The target is a gamma-glutamylcyclotransferase AIG2-like domain-containing protein from Nitrobacteraceae, or possibly one domain of it, with this sequence: MTERLFVYGTLRRGSRHPWAAKLAASATCLGEARYNGRLYRITHYPGVVPSTQPDEWAYGDVFELRDPEILTALDAYEGCGPDDAEPTQYLRKLQKMTLADGTVVEAWMYVYNWSLENRERIKSGRFDEVES

Its site, a patch of helices and loops, was bound in the model by a 119-residue nanobody that began as: QVQLQESGGGLVQPGGSLRLSCAASGFTFSIHDMYWVRQAPEKGLEWVSTIMWFENITYYKDSVKGRFTVSRDNAKNTLYLQMNSLKPEDAAQYYCARGTKSEDPFAYRGQGTQVTVSS

Computed backbone of the complex, before any changes:
């Protein structure tokens, strides 16, 4: 079974983060997709939660993974692996999103799992990484 | 649960060398990216070096590049930092950290080991 990963923050194409480079080298990018969700700024990285409003979108890249075992190490990086205390900041969930050509695909994504009170909503649905 | 124990610090003259070690337990060391960070008096935590779990890819703060070498031994659950050509500005408490994407990405770190460089 081919596994896909939707990334909407520091793992997107063009990011300088080492994991973004690893992901790009280990997968085929299917292109940009939109997810029916709300994007928030946490700190230098974002979080997305599902939306009940059909016109709310978060944008990201969908990667088709050549070796799904990379997800085990990504879970460790994202802090939601088996070695991390619950409740974790993210949960990896299988979700549906729409590619630019209108195709609906299923992909894994890291859904934010902590309180969003006092977090900035990014209404554009597009996260701008600030390198520090 | 997660335990990191740094060692190998000490007093050294400018230009000298030290090798720091970090013993890890309570997690699967081999799949975690690992970091060295340091804290000098009256300063916050400063990133020094990263070693990724994959392909032993390493990164260094510009001021230590060429002088410091990070490495890991997954069979011994141990992280290392070889520090050569030490300068007074390298004096600090050094910590190893298990990094994650979080609001405090270096929250999982040990008690540290002190490096002092006499002028």
């Amino acid at each position: 079974m081919t596994e896909r990963l939707f990334v909407y923050g520091t793992l997107r194409r063009g990011s300088r983060h080492p994991w973004a480079a690893k992901l790009a080298a280990s997968a085929t990018c299917l292109g940009e997709a939109r997810y029916n969700g709300r994007l928030y700024r946490i700190t230098h990285y974002p979080g997305v939660v599902p939306s009940t409003q059909p016109d709310e979108w978060a944008y990201g890249d969908v990667f088709e993974l050549r070796d799904p075992e990379i997800l085990t190490a990504l879970d460790a990086y994202e802090g939601c692996g088996p070695d991390d205390a619950e409740p974790t900041q993210y949960l990896r969930k299988l979700q549906k999103m729409t590619l630019a050509d209108g195709t609906v695909v299923e992909a894994w994504m890291y859904v934010y799992n902590w309180s969003l009170e006092n977090r900035e909503r990014i209404k554009s649905g597009r996260f701008d990484e600030v390198e520090s | 649960q997660v335990q990191l124990q740094e060692s190998g610090g000490g007093l050294v003259q400018p230009g000298g060398s030290l090798r720091l070690s970090c013993a890890a337990s309570g997690f699967t060391f081999s799949i975690h990216d690992m970091y060295w960070v340091r804290q000098a008096p009256e300063k916050g935590l400063e990133w020094v070096s990263t070693i990724m779990w994959f392909e032993n890819i390493t990164y260094y703060k510009d001021s230590v590049k060429g002088r410091f070498t990070v490495s890991r031994d997954n069979a011994k659950n141990t992280l290392y930092l070889q520090m050569n050509s030490l300068k007074p500005e390298d004096a600090a408490q050094y910590y190893c950290a298990r990094g994650t994407k979080s609001e405090d990405p270096f929250a999982y770190r040990g008690q540290g080991t002190q490096v002092t460089v006499s002028s």

On the target, Pro18, Trp19 and Lys22 formed one helical patch, and Thr72 through Glu78 another. Loops supplied Thr43, Tyr45, Arg119 and the acidic pair Asp83 and Asp84. Numbering is sequential along each chain rather than by an antibody scheme. All structures and binding effects were computed, not measured. Each variant was made from and compared with the working design, the best one so far.

Thr28→Arg + His32→Phe + Lys101→Trp gave a large predicted loss. In the binder's CDR3, Lys101 had lain against target Tyr45, Tyr77 and Tyr90 and formed a salt bridge with Glu78. In CDR1, Thr28 and His32 had both contacted target Asp83. The variant could not be placed reliably. Tryptophan cannot replace a salt bridge, but any of the three changes may have contributed.

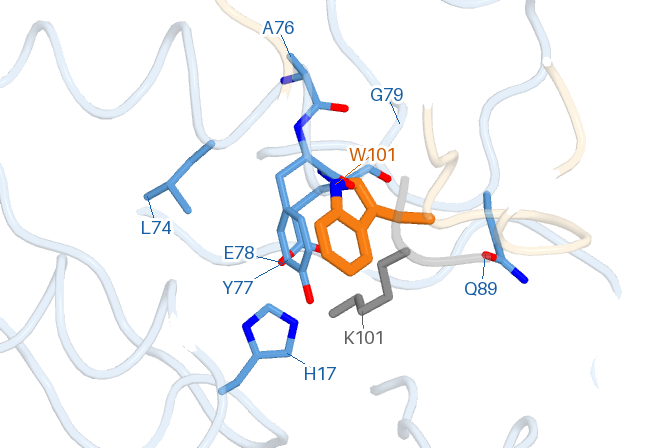
Lys101→Trp is overlaid on the earlier pose near target Tyr77 and Glu78, with the old side chain gray, the new one orange and target residues blue. Each close-up shows one of several predicted models, with close polar atoms joined by dashes; the description keeps to bonds found in a majority of the models.

Phe54→Leu, in CDR2, was predicted to weaken binding. The phenyl ring had rested on target Trp19 and Lys22, and no dependable pose emerged with leucine. Keeping the position hydrophobic was apparently not enough.

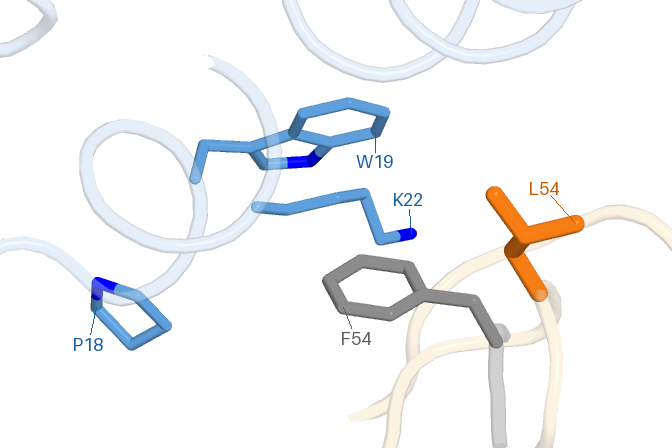
Phe54→Leu is shown beside target Pro18, Trp19 and Lys22.

With Asp33→Ser, predicted affinity decreased. This CDR1 aspartate had hydrogen-bonded to target Trp19. The new arrangement was uncertain, but the shorter, neutral serine may be a poorer partner for the indole NH.

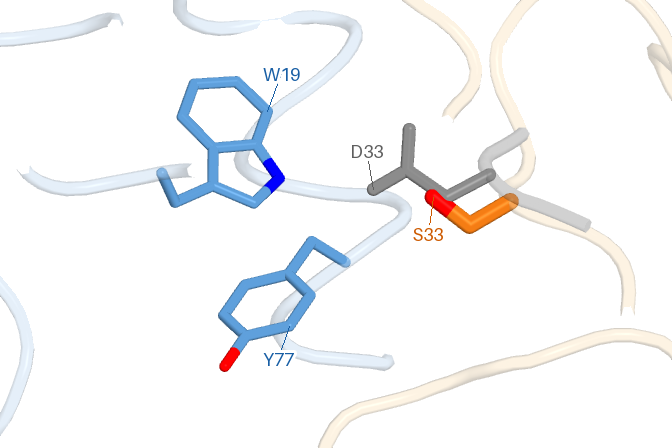
Asp33→Ser is shown with target Trp19 and Tyr77.

Ile31→Met + Phe54→Leu + Tyr59→Trp made the modelled interaction weaker. Binder Ile31 had packed against target Thr72 and Ala76, and binder Tyr59 against target Pro18. The new contacts could not be established. Since Leu54 had already brought a loss alone, little could be learned about its companions.

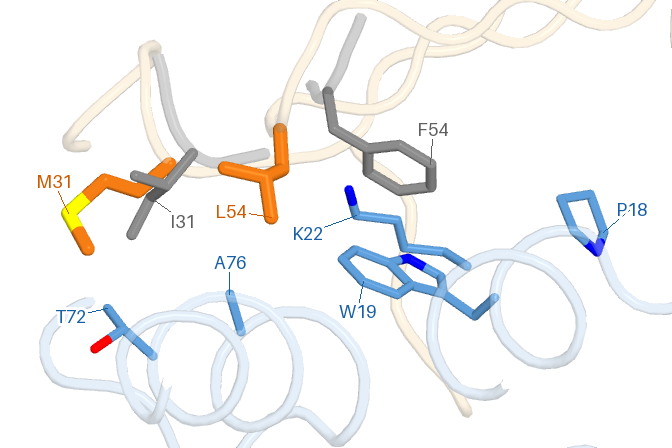
Phe54→Leu and Ile31→Met appear with target Trp19, Lys22, Thr72 and Ala76.

His32→Tyr + Trp53→Tyr + Glu103→Trp improved predicted binding, and this became the working design. Binder Tyr32 kept the contact with target Ala76 but not Asp83, while Tyr53 in CDR2 covered target Trp19 and Ala73 as tryptophan had. Binder Lys101 gained packing against target Glu78. In CDR3, Trp103 found no steady partner, giving up glutamate's contacts with target Thr43, Tyr45 and Arg119. The contacts do not readily explain the gain, and not every change necessarily helped.

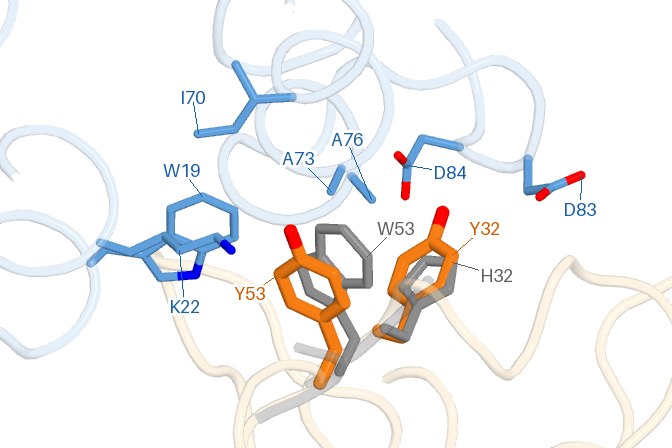
Trp53→Tyr and His32→Tyr appear with target Trp19, Ala73, Ala76 and Asp83.

Asp33→Glu reduced predicted binding. Glutamate lay against target Tyr77 instead of hydrogen-bonding to Trp19. Binder Met52 also lost target Pro18, although binder Tyr32 picked up target Asp83. With the charge conserved, this result and the serine one suggest that side-chain length mattered here.

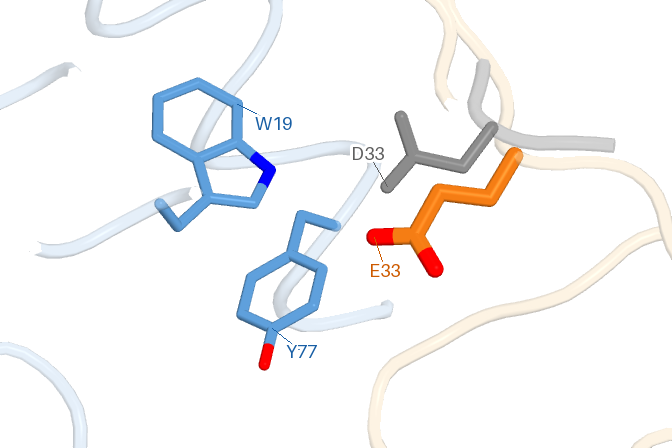
Asp33→Glu is drawn beside target Trp19 and Tyr77.

Tyr53→Trp + Ile57→Phe + Ser102→Thr brought a predicted loss. Trp53 touched the same target residues as tyrosine, and Phe57, like isoleucine, had no steady partner. Binder Ser102 had packed against target Tyr45, whereas threonine only grazed Tyr45 and Gln89. Binder Met52 gained target Trp19, but binder Lys101 lost its packing against target Glu78. A looser CDR3 fit is one possible cause.

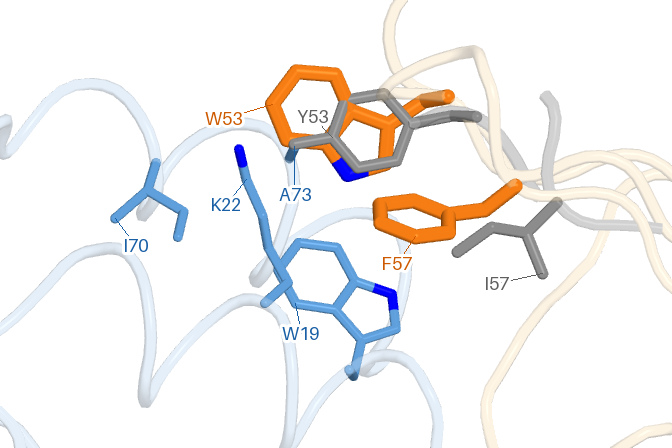
Tyr53→Trp and Ile57→Phe are shown with target Trp19, Lys22 and Ala73.

After Asp33→Arg + Met52→Ile + Lys101→Arg, predicted affinity decreased sharply. No trustworthy pose remained. Arg33 put a long cation where a short acid had bonded to target Trp19, and Ile52 put a branched chain where methionine had met target Pro18. Arg101 retained the charge suited to target Glu78 but had a broader tip. Their effects could not be separated.

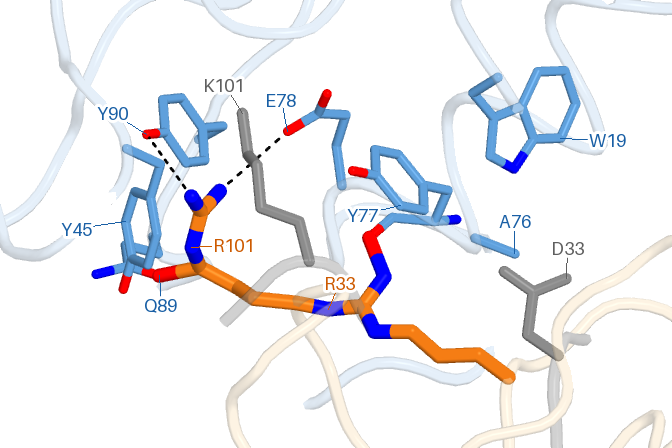
Lys101→Arg and Asp33→Arg appear with target Trp19, Tyr45, Tyr77 and Glu78.

Asp33→Asn + Thr100→Phe + Lys101→Ser made the modelled interaction much weaker. The binder's placement was unresolved, but serine has neither lysine's reach along the target tyrosines nor its charge. Asn33 also neutralized the partner of target Trp19, and Phe100 added bulk where threonine had sat against target Gly79.

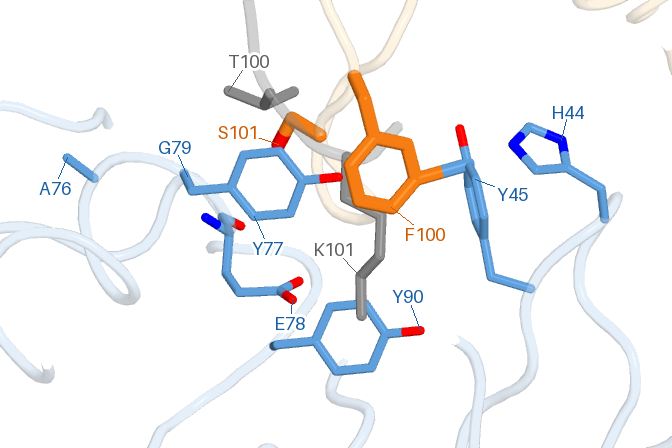
Lys101→Ser and Thr100→Phe are drawn near target Tyr45, Glu78 and Gly79.

Phe54→Tyr was predicted to weaken binding greatly. In the working design, the ring had touched target Pro18, Trp19 and Lys22, and adding one hydroxyl left no credible pose. Perhaps that group was crowded or lacked a hydrogen-bond partner, though the contacts could not settle this.

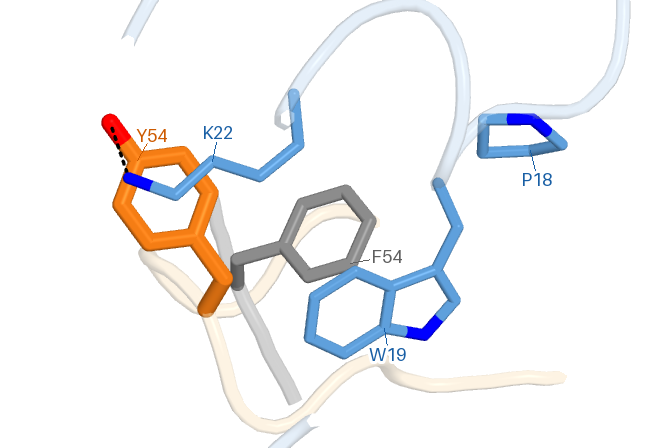
Phe54→Tyr is shown beside target Pro18, Trp19 and Lys22.

Ile31→Trp + Arg98→Pro + Lys101→Ile produced a large predicted loss. The variant removed two cations that had formed salt bridges, binder Arg98 with target Asp84 and binder Lys101 with target Glu78. Proline also restricts the backbone, and Trp31 may have crowded the target helix around Ala73. Without a reliable structure, these remained possibilities.

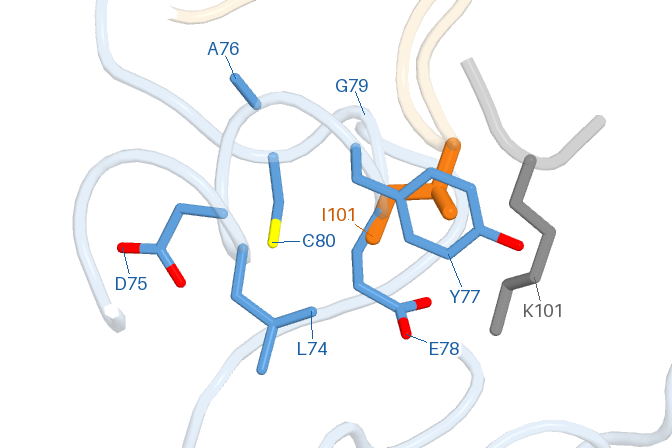
Lys101→Ile is overlaid on the earlier pose near target Tyr77, Glu78 and Gly79.

With Thr28→Asn + Ile31→Tyr + Lys101→Trp, predicted binding was greatly reduced. Binder Thr28 had made a backbone hydrogen bond to target Asp83, and binder Ile31 had fitted against target Thr72, Ala73 and Ala76. The new contacts were uncertain. Replacing Lys101 had now accompanied large losses with several different companions, which cast suspicion on it without isolating it.

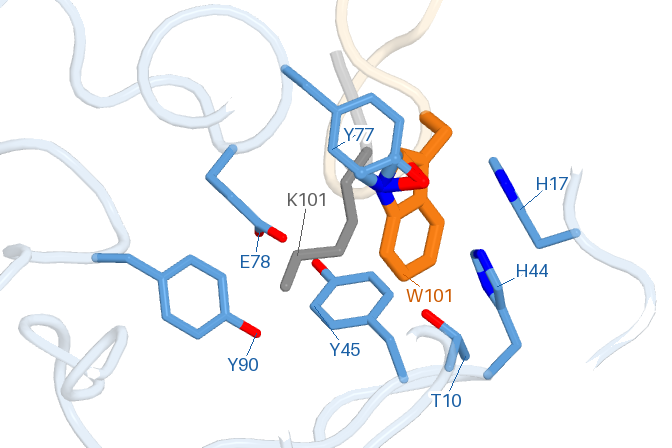
Lys101→Trp appears among target Tyr45, Tyr77, Glu78 and Tyr90.

Phe54→Asn + Thr100→Gly + Trp103→Glu produced a large predicted gain, and all three changes were carried forward. The restored Glu103 again packed against target Thr43 and formed a salt bridge with Arg119. Asn54 gave up the ring's packing and only brushed target Lys22, while Gly100 left target Gly79 and scarcely reached Tyr77. Meanwhile binder Ile31, Tyr32 and Met52 gained contacts with target Pro82, Asp83 and Trp19, respectively. The recovered charge pair may have helped, and smaller side chains may have let other residues settle closer. No single change could be credited, but a ring at position 54 was evidently dispensable in this combination.

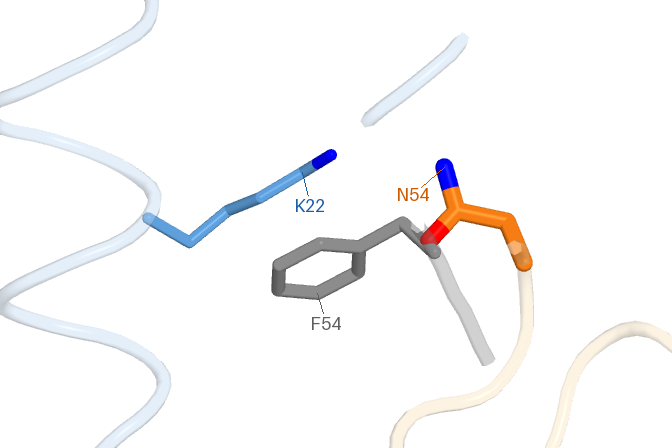
Phe54→Asn is shown near target Lys22, with the old binder overlaid on the new pose.

Gly100→Phe + Ser102→Pro + Glu103→Asp decreased predicted affinity steeply. Binder Gly100 and Ser102 had made only glancing contacts, so their replacements may have acted through bulk or loop shape. The shorter Asp103 might also have struggled to reach target Arg119. The pose was too uncertain to tell.

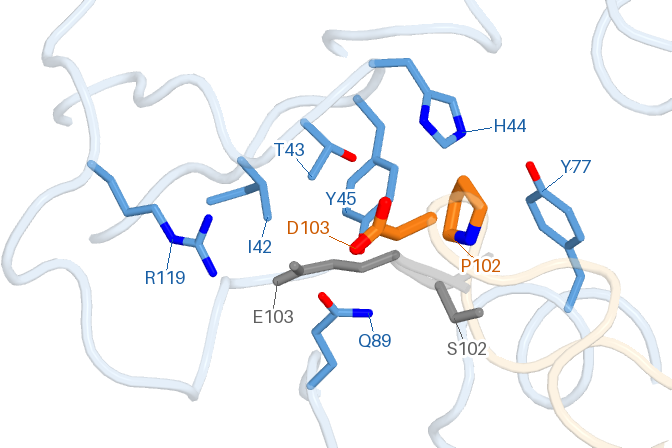
Glu103→Asp and Ser102→Pro are overlaid on the earlier pose near target Thr43, Tyr45 and Arg119.

Tyr32→Trp made the modelled interaction weaker. Tryptophan still lay against target Ala76 and exchanged packing on Asp83 for a hydrogen bond. However, two salt bridges disappeared, from binder Arg98 to target Asp84 and from binder Glu103 to target Arg119. The larger ring may have shifted the binder, making a local bond at a greater cost elsewhere.

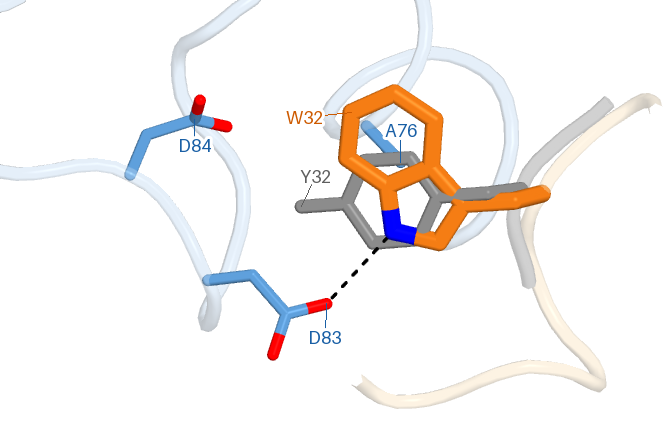
Tyr32→Trp is drawn with target Ala76, Asp83 and Asp84.

Ile57→Asp was predicted to strengthen binding and joined the working design. Isoleucine at this CDR2 position had made no lasting contact, whereas aspartate formed a salt bridge with target Lys22. Because the change came alone, the gain belonged to it, most plausibly through that charge pair. Phenylalanine, tried here earlier, had likewise found no partner.

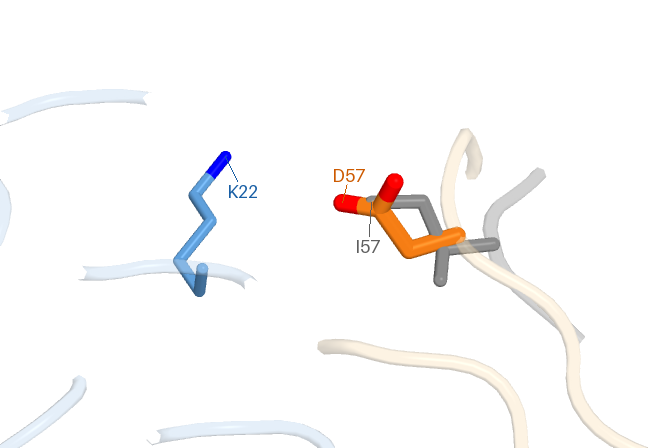
Ile57→Asp is shown beside target Lys22.

With Asn54→Tyr + Tyr59→Met + Lys101→Thr, predicted binding was greatly reduced. No convincing pose was found. Threonine could not supply lysine's salt bridge to target Glu78 and was probably too short to span the tyrosines, while Met59 removed a ring from target Pro18. Tyrosine at binder position 54 had also caused a large loss alone in an earlier design, so the blame may have been shared.

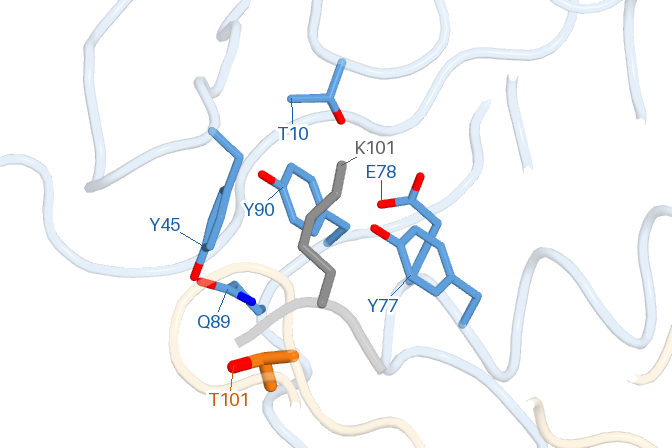
Lys101→Thr is overlaid on the earlier pose among target Tyr45, Tyr77, Glu78 and Tyr90.

The best design overall carried His32→Tyr + Trp53→Tyr + Phe54→Asn + Ile57→Asp + Thr100→Gly. It had a confidently modelled interface and showed a large predicted gain over the start. Its sequence was: QVQLQESGGGLVQPGGSLRLSCAASGFTFSIYDMYWVRQAPEKGLEWVSTIMYNENDTYYKDSVKGRFTVSRDNAKNTLYLQMNSLKPEDAAQYYCARGGKSEDPFAYRGQGTQVTVSS

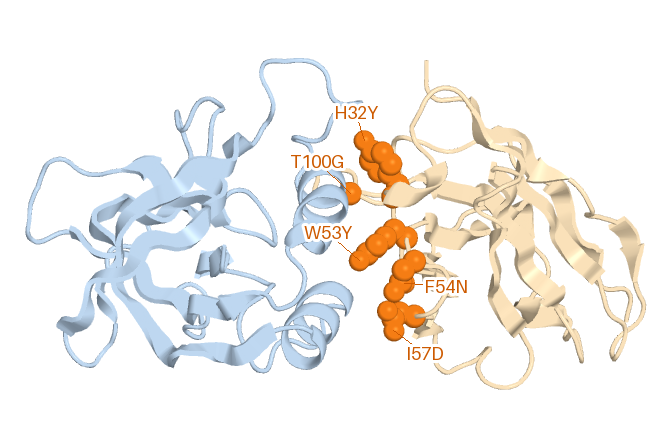
The final complex is shown with the target pale blue, the binder pale orange and the side chains that differ from the start as orange spheres.

Against this target, the predictions favored a binder that answered the site's charges: Asp57 for target Lys22, Arg98 for target Asp84, Lys101 for target Glu78, and Glu103 for target Arg119. Lysine's long chain also suited target Tyr45, Tyr77 and Tyr90, and a short aspartate at binder position 33 suited target Trp19. Hydrophobic and aromatic side chains supplied much of the rest. Binder Met52, Tyr53 and Tyr59 covered the target's Pro18 and Trp19 patch, while binder Phe27, Ile31 and Tyr32 lay around target Ala76 and Asp83, supported by hydrogen bonds from binder Thr28. Small residues at binder positions 54 and 100 were favored, at least together with Glu103.

The predictions argued against serine or glutamate at binder position 33, tryptophan at 32, and leucine or tyrosine at 54. They also disfavored every variant that replaced Lys101 or put phenylalanine at 100, although those changes were never tested alone.